User: The target is ethanolamine-phosphate cytidylyltransferase, possibly just one domain of it: MKTGITFSPFNHLHAGYVKMLEEAKKQCDYLIVGLQTNPHTDQNYKGLASQSLVERYIQLKACKYVDEIVPYITEQDLEDIMRSYQIDVRIIGEEYKGKDFTAKGYCLEKGIDIYYNKTKYTTKN

The starting nanobody is: QLQLVESGGGLVQAGGSMRLSCAASRNSYNFYVGWHRQAPGKQRELVAKIQGTSTDYADSVKGRFTISRDNTKNTVYLQMNSLKVEDTAVYYCAAGFLGFIWEYWGQGTQVTVSS

Here is the predicted structure of the unmutated complex.
């Protein structure tokens, strides 16, 4: 069984996010979503405020591609999850290809596959 | 999937103390972890919960029970002091993403307080 993981605040779960999660699920048998509970880097898009944690959680839980949701707040929490869970593939947006990102070194060290998710998303569309 | 195992229950005399342990199979720091209890013929009730460093207690146990954690062992504790006969129940450890919806449950441990 191949376990994949992706991390995001998932603010305003629109069709673009759902398509991104569909692509992520194709890379694994079991998809874990790390949901950022306090997205201190979240920005207003066209004046929209962040959704409440309850709203974001309920929306993700209803998505058929998501098998498990785990909370995280900080980049250190993200690292701790990567080290304590048995992960086979890390899914991250393709904008990070050729760049550093949290726990990239750990993935390379442990042979965790990194899949660069091609589906783009935006709260503007 | 997150799994929870309780330990530490048993028989204790009224006025005594007991510590329950809830060992998690994975890092549970950012989940809410709560101790619930169910006495015979009663509904299950939350007695204490912890998320990160934040704690909360039911009024019936405030000042007598303390919830704490050891993150190096992925373990949450319930220290129960000044135990009363009415504290007799099966105690369950549970974890949830939201502090009022509990998705993962242990099998429970019996606490019996005798007079």
């Amino acid at each position: 069984m191949k376990t994949g993981i992706t991390f995001s605040p998932f603010n305003h779960l629109h069709a673009g996010y759902v398509k991104m999660l569909e692509e992520a699920k194709k890379q694994c048998d079991y998809l874990i979503v790390g949901l950022q509970t306090n997205p201190h880097t979240d920005q207003n898009y066209k004046g929209l405020a962040s959704q409440s944690l309850v709203e974001r959680y309920i929306q993700l839980k209803a998505c058929k591609y998501v098998d498990e949701i785990v909370p995280y707040i900080t980049e250190q929490d993200l690292e701790d999850i990567m080290r304590s869970y048995q992960i086979d593939v890390r899914i991250i947006g393709e904008e990070y290809k050729g760049k550093d990102f949290t726990a990239k070194g750990y993935c390379l060290e442990k042979g965790i596959d990194i899949y660069y998710n091609k589906t783009k998303y935006t709260t503007k569309n | 999937q997150l799994q929870l195992v309780e330990s530490g229950g048993g028989l204790v005399q009224a006025g005594g103390s007991m510590r329950l342990s809830c060992a998690a199979s994975r890092n549970s720091y950012n989940f809410y972890v709560g101790w619930h209890r169910q006495a015979p013929g009663k509904q299950r009730e939350l007695v204490a919960k912890i998320q990160g460093t934040s704690t909360d207690y039911a009024d019936s146990v405030k000042g007598r029970f303390t919830i704490s954690r050891d993150n190096t062992k992925n373990t949450v504790y319930l220290q129960m002091n000044s135990l009363k006969v009415e504290d007799t129940a099966v105690y369950y450890c549970a974890a949830g993403f939201l502090g009022f919806i509990w998705e993962y449950w242990g099998q429970g441990t019996q606490v019996t307080v005798s007079s």

How does it sit on the target?

Advisor: Its CDR3 loop covers a largely hydrophobic patch. With each chain numbered sequentially, binder Phe97 lies against target Leu35, Thr37, Leu53, Tyr57, Ile69, Val70 and Pro71, while binder Leu98 and Phe100 rest on the helix carrying target Val54. From CDR1, Asn30 and Phe31 meet target Pro71. Binder Arg26 and Glu103 form salt bridges with target Glu68 and Lys61, respectively. All structures and binding outcomes here are predictions, with no measurements behind them.

User: Each trial is compared with the incumbent, the best design so far. How does F31L fare?

Advisor: It ranks lower. Binder Phe31 rests on target Val70 and Pro71, and the leucine variant cannot be placed reliably. Leucine is still hydrophobic, so the ring's size or flat face may matter.

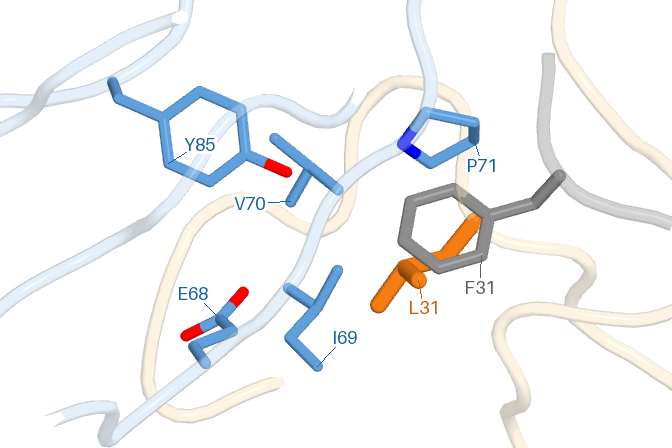
F31L, with the old side chain gray, the new one orange and target residues, including Val70 and Pro71, blue. Dashes in these pictures mark polar contacts in a single prediction; a bond that most other predictions lack is treated as absent in the text.

User: What about E103Q?

Advisor: This mutation is predicted to weaken binding. Binder Glu103 hydrogen-bonds to target Tyr57 and pairs with target Lys61. The variant's pose is uncertain, but a neutral glutamine cannot form that salt bridge, a plausible cost.

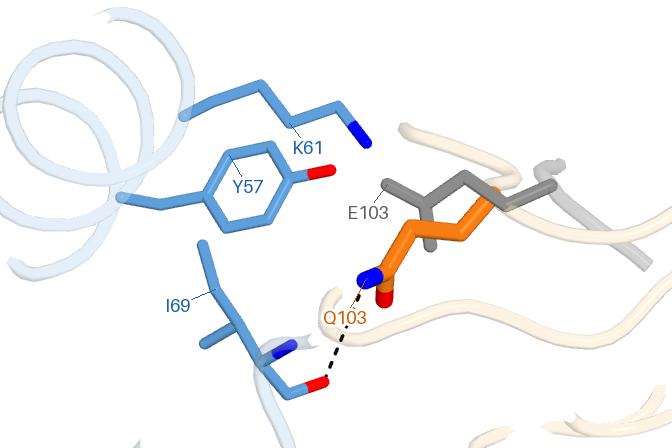
E103Q beside target Tyr57, Lys61 and Ile69.

User: And F97L with L98K?

Advisor: The pair ranks far worse, with no dependable pose. It shrinks the central binder Phe97 and puts a charge where Leu98 touches target Leu53, Val54 and Tyr57. Either mutation could disturb the hydrophobic packing.

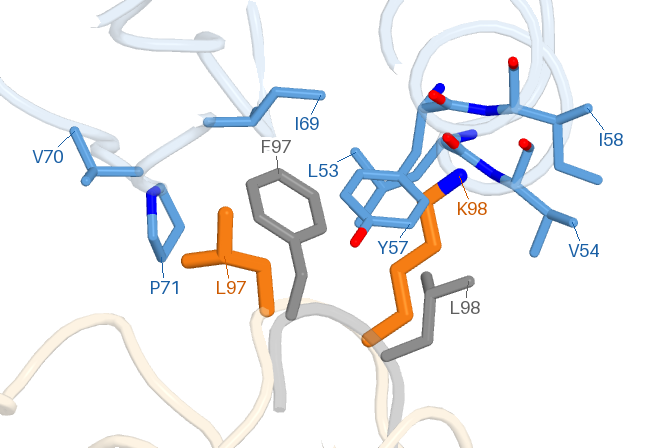
F97L and L98K laid onto the incumbent's pose, near target Leu53, Val54, Tyr57 and Pro71.

User: What does F100I do?

Advisor: The modelled interaction gets weaker. Binder Phe100 leans on target Val54 alone. The shorter, branched isoleucine may cover it less well, though no trustworthy pose confirms this.

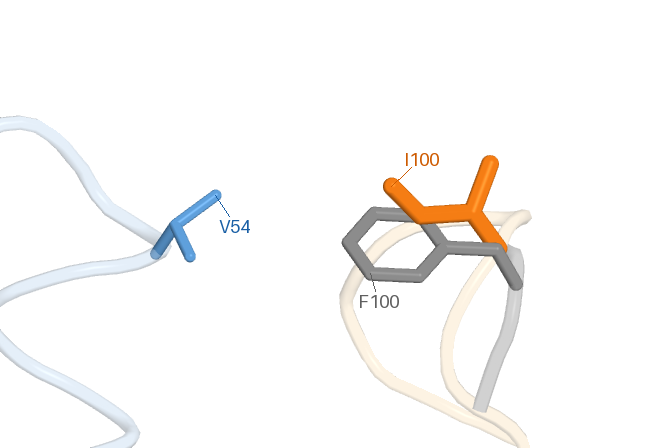
F100I next to target Val54.

User: How about F97K?

Advisor: It is predicted to weaken binding sharply. A flexible, charged chain replaces the ring nestled among target Leu35, Tyr57, Ile69 and their neighbours. Its placement is unresolved, but burying an unpaired charge is usually costly.

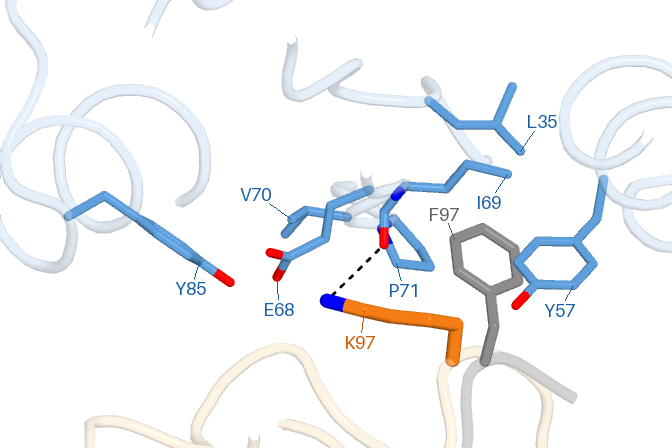
F97K among target Leu35, Tyr57, Ile69 and Pro71.

User: What happens with N30R?

Advisor: It ranks about level, so the incumbent stays. Binder Asn30 touches target Pro71 and hydrogen-bonds to target Asp77. Arginine keeps the proline contact, reaches target Ile73 and forms a salt bridge with Asp77. The cost of ordering and desolvating a long side chain may cancel those gains.

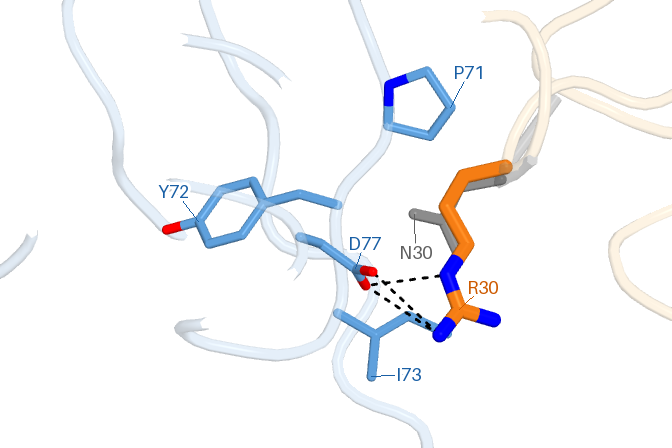
N30R with target Pro71, Tyr72, Ile73 and Asp77.

User: And R26Q together with F97R?

Advisor: This variant ranks far lower and has no reliable pose. Binder Arg26, which lies on target Tyr85, gives up the charge that pairs with target Glu68, while position 97 brings a charge to the hydrophobic patch. The latter resembles F97K, but this trial cannot separate the two effects.

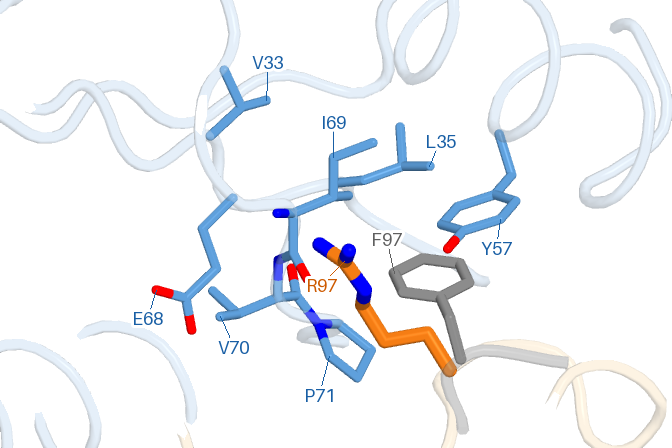
F97R laid onto the incumbent's pose, near target Leu35, Tyr57, Glu68 and Pro71.

User: What about F31Y with F97M?

Advisor: Binding is predicted to weaken. The binder ring on target Val70 and Pro71 gains a hydroxyl, and the central ring becomes a flexible nonpolar chain. The new contacts are uncertain, and either mutation could be responsible.

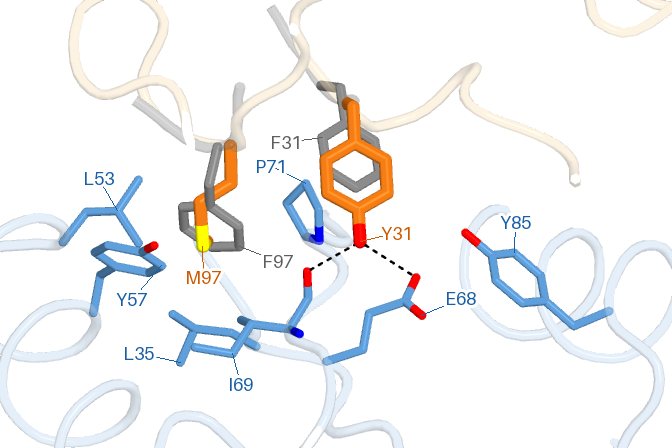
F97M and F31Y near target Leu35, Tyr57, Pro71 and Tyr85.

User: How do F97R and F100I fare together?

Advisor: The modelled interaction gets much weaker. The binder loses its rings on the central patch and on target Val54, and no clear pose emerges. F100I alone costs less, which suggests that arginine at 97 adds to the damage.

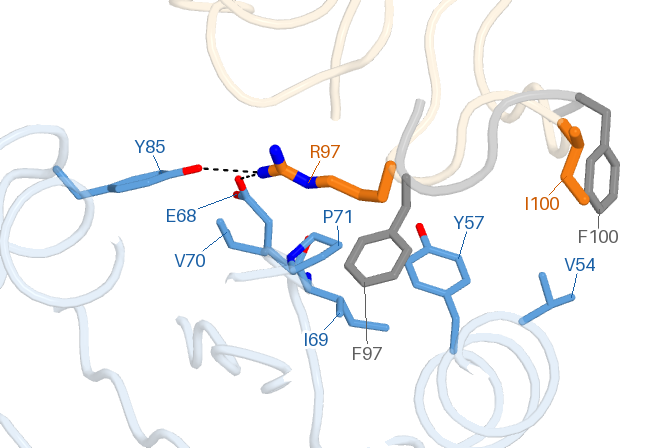
F97R and F100I with target Val54, Tyr57, Ile69 and Pro71.

User: And F97W with L98I?

Advisor: They rank far worse. Both original residues press on target Leu53 and Tyr57, and both replacements are hydrophobic, so shape may be the problem, whether tryptophan's bulk or isoleucine's branching. The variant's geometry is too uncertain to tell.

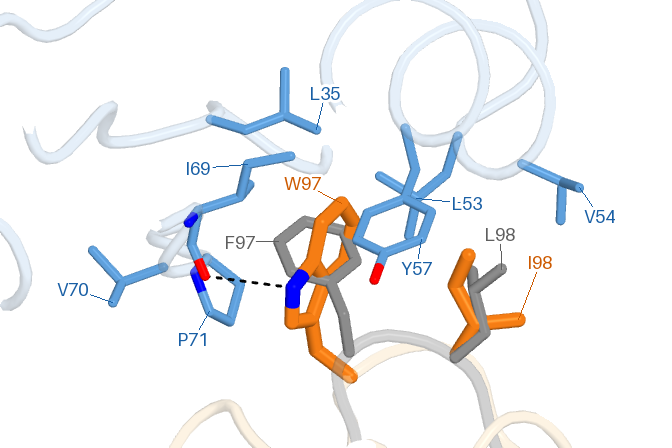
F97W and L98I near target Leu53, Val54, Tyr57 and Ile69.

User: What if F31L and F100I are combined?

Advisor: The combination ranks much lower, with no settled pose. Each mutation is unfavourable alone, and losing the rings on target Pro71 and Val54 together appears to compound the cost.

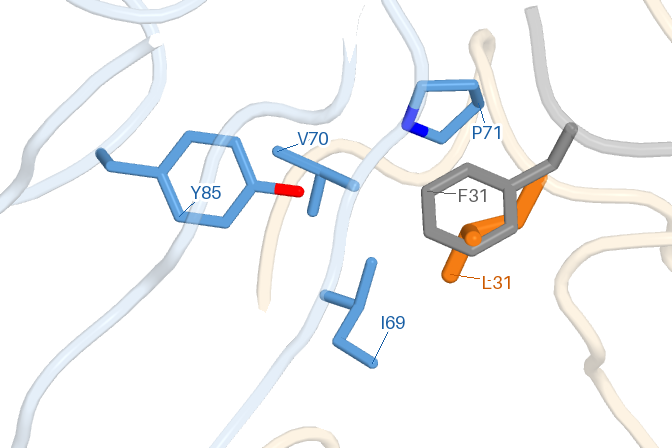
F31L beside target Ile69, Val70, Pro71 and Tyr85.

User: What does Y104R do?

Advisor: It is predicted to strengthen binding, and this variant becomes the incumbent. Binder Tyr104 only grazes target Glu68, and arginine makes no lasting contact, so the contacts do not explain the gain.

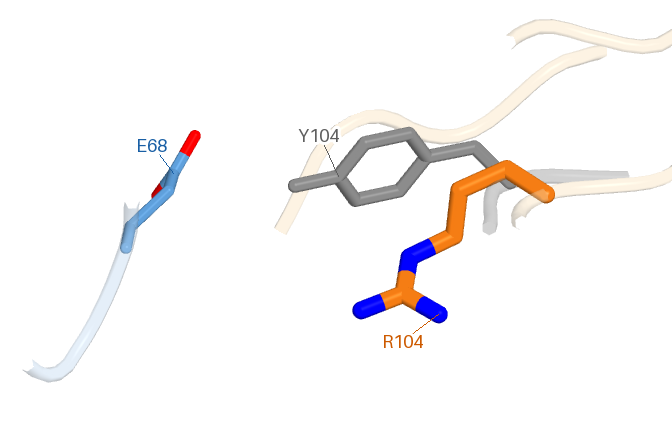
Y104R near target Glu68.

User: How about N27Y with F97V?

Advisor: The pair ranks higher, and both are carried forward. Binder Asn27 touches and hydrogen-bonds to target Ser84, with a backbone hydrogen bond to Tyr85. Tyr27 instead lies along target Asp80 and Ile81, hydrogen-bonds to Asp77, and has backbone bonds with Ser84 and Tyr85. Binder Val97 retains only target Tyr57 and Pro71 from the broad phenylalanine footprint. Elsewhere, binder Asn30 gains target Ile73, and binder Arg26 loses its salt bridge. Tyrosine's hold on the helix may offset the smaller valine, but neither mutation is tested alone.

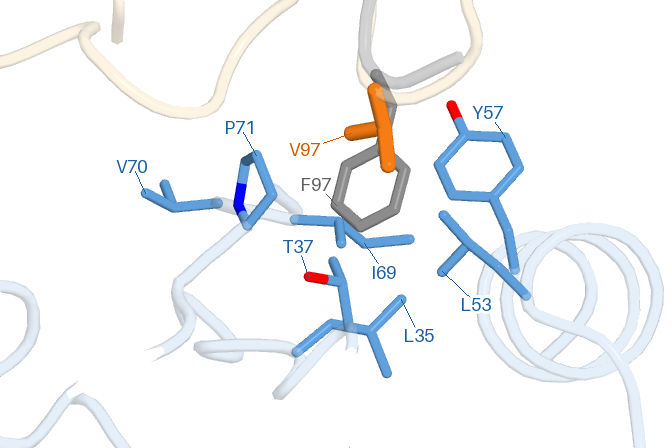
F97V among target Leu35, Leu53, Tyr57, Ile69 and Pro71.

User: What about N30Y with R104Y?

Advisor: The modelled interaction gets far weaker. Binder Tyr30 still lies against target Pro71, Tyr72 and Ile73, but touches Asp77 without asparagine's hydrogen bond. Binder position 104 only brushes the target either way. Undoing Y104R probably contributes, and the lost bond may too.

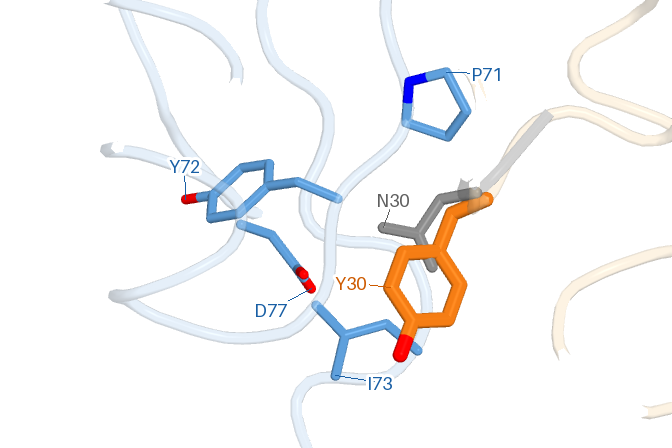
N30Y with target Pro71, Tyr72, Ile73 and Asp77.

User: And F31L with E103D?

Advisor: This variant ranks much worse. Binder Leu31 keeps target Pro71 but loses Val70, while binder Asp103 keeps the polar links to target Tyr57 and Lys61 but no longer packs against Tyr57. Binder Arg26 regains its salt bridge, yet Tyr27 loses its bond to target Asp77 and its contact with Ile81, and binder Asn30 leaves target Tyr72. That suggests a shifted CDR1, though the cause is not isolated.

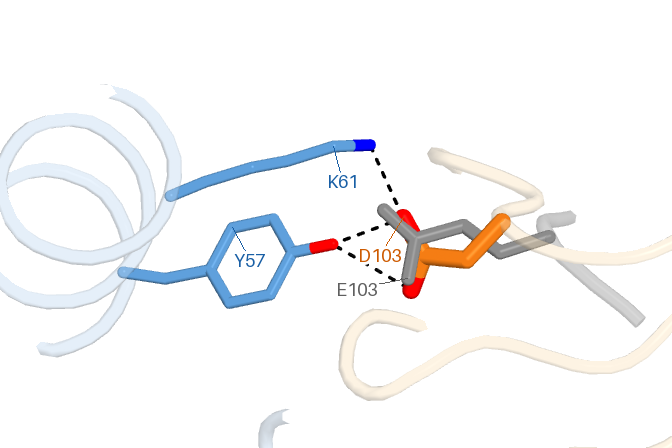
E103D beside target Tyr57 and Lys61.

User: What do N30W and E103W do?

Advisor: They are predicted to weaken binding greatly. Bulky rings replace the binder's polar partners for target Asp77, Tyr57 and Lys61. Crowding and lost bonds are both plausible, with no reliable pose to distinguish them.

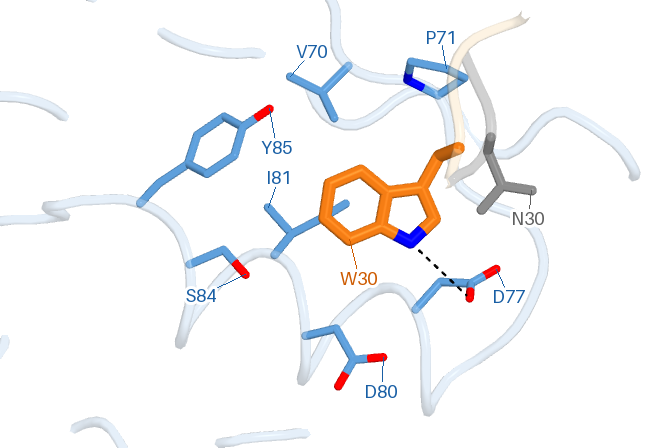
N30W near target Pro71, Asp77, Asp80 and Ile81.

User: How does L98W fare?

Advisor: It ranks far lower. Binder Leu98 fits against target Leu53, Val54 and Tyr57 on one face of a helix. Tryptophan cannot be positioned with confidence and may be too large there.

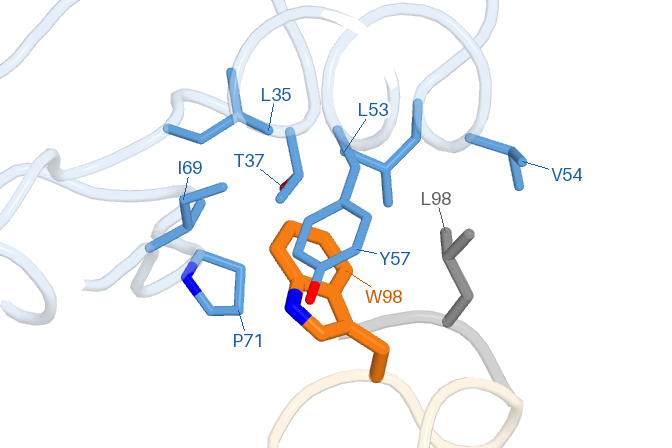
L98W with target Leu53, Val54 and Tyr57.

User: What about R26H with R104S?

Advisor: The modelled interaction gets stronger, and both mutations join the incumbent. Binder Arg26 lies on target Tyr85 and hydrogen-bonds to the backbone of Ser84, whereas histidine packs against both. Binder Arg104 only skims target Tyr30 and Glu68, and serine has no persistent contact. A compact ring at 26 may suit the end of this helix, but the credit cannot be divided. The gain comes despite binder Tyr27 losing its backbone bond to target Tyr85, and binder Glu103 its salt bridge.

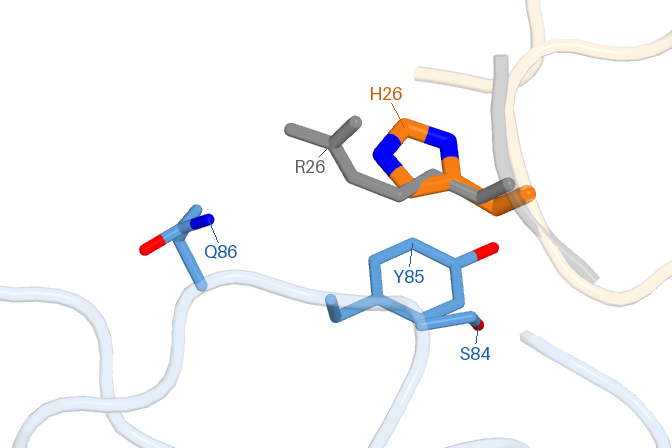
R26H beside target Ser84, Tyr85 and Gln86.

User: And N30Q with F31M?

Advisor: They rank lower. Binder Gln30 keeps asparagine's contacts and adds packing against target Asp77, while binder Met31 still covers target Val70 and Pro71. Binder Ser28 gains a hydrogen bond to the Pro71 backbone. However, binder Gln1 loses its backbone bond to target Glu68, His26 its contact with target Ser84, and Tyr27 its bond to target Asp77. Preserving the local contacts may come at the expense of others.

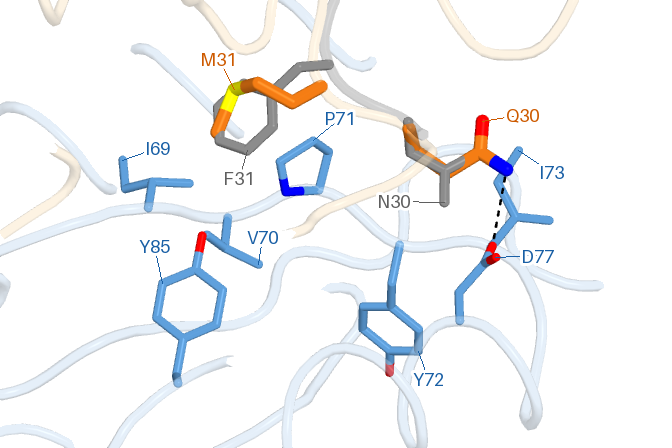
N30Q and F31M near target Val70, Pro71, Ile73 and Asp77.

User: Which design ranks best overall?

Advisor: The one carrying R26H, N27Y, F97V and Y104S. It ranks far higher than the start, and its interface is predicted with moderate confidence.

Its sequence is: QLQLVESGGGLVQAGGSMRLSCAASHYSYNFYVGWHRQAPGKQRELVAKIQGTSTDYADSVKGRFTISRDNTKNTVYLQMNSLKVEDTAVYYCAAGVLGFIWESWGQGTQVTVSS

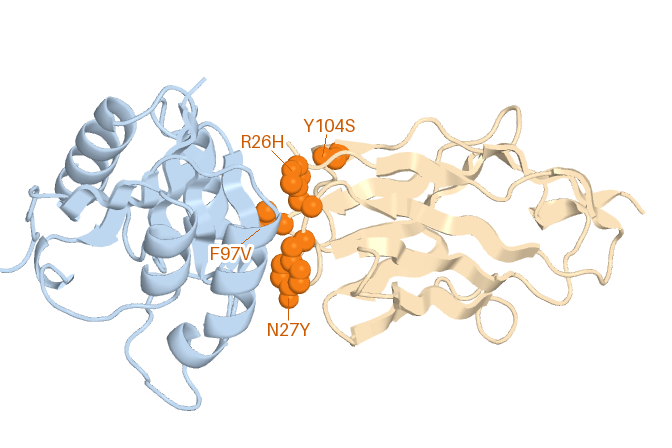
The final complex, with the target pale blue, the binder pale orange and the side chains that differ from the start as orange spheres.

User: What does this target want from a binder?

Advisor: The predictions favour a well-fitted hydrophobic centre with polar contacts around it. In CDR3, that means leucine at 98 and phenylalanine at 100 against the target helix bearing Leu53, Val54 and Tyr57, plus an uncharged, nonpolar residue at 97. Valine serves there alongside binder Tyr27, though it is not shown to beat phenylalanine on its own. Glutamate at 103 is preferred, keeping its hydrogen bond to target Tyr57 even when the salt bridge is gone.

In CDR1, the predictions favour phenylalanine at 31 over target Val70 and Pro71, and a hydrogen-bond donor at 30 for target Asp77, where asparagine suffices and arginine ranks about the same. Binder Tyr27 and His26 cover the target stretch from Asp77 to Tyr85, although each is supported only by a paired trial. Binder position 104 hardly engages the target, yet designs without tyrosine there rank better.

The changes to avoid are positive charge at 97 and probably 98, tryptophan at 98, and aliphatic replacements for the rings at 31 and 100. Large aromatics at 30 and 103 also look unfavourable, on paired evidence only. Extra contacts or salt bridges do not by themselves mean stronger predicted binding.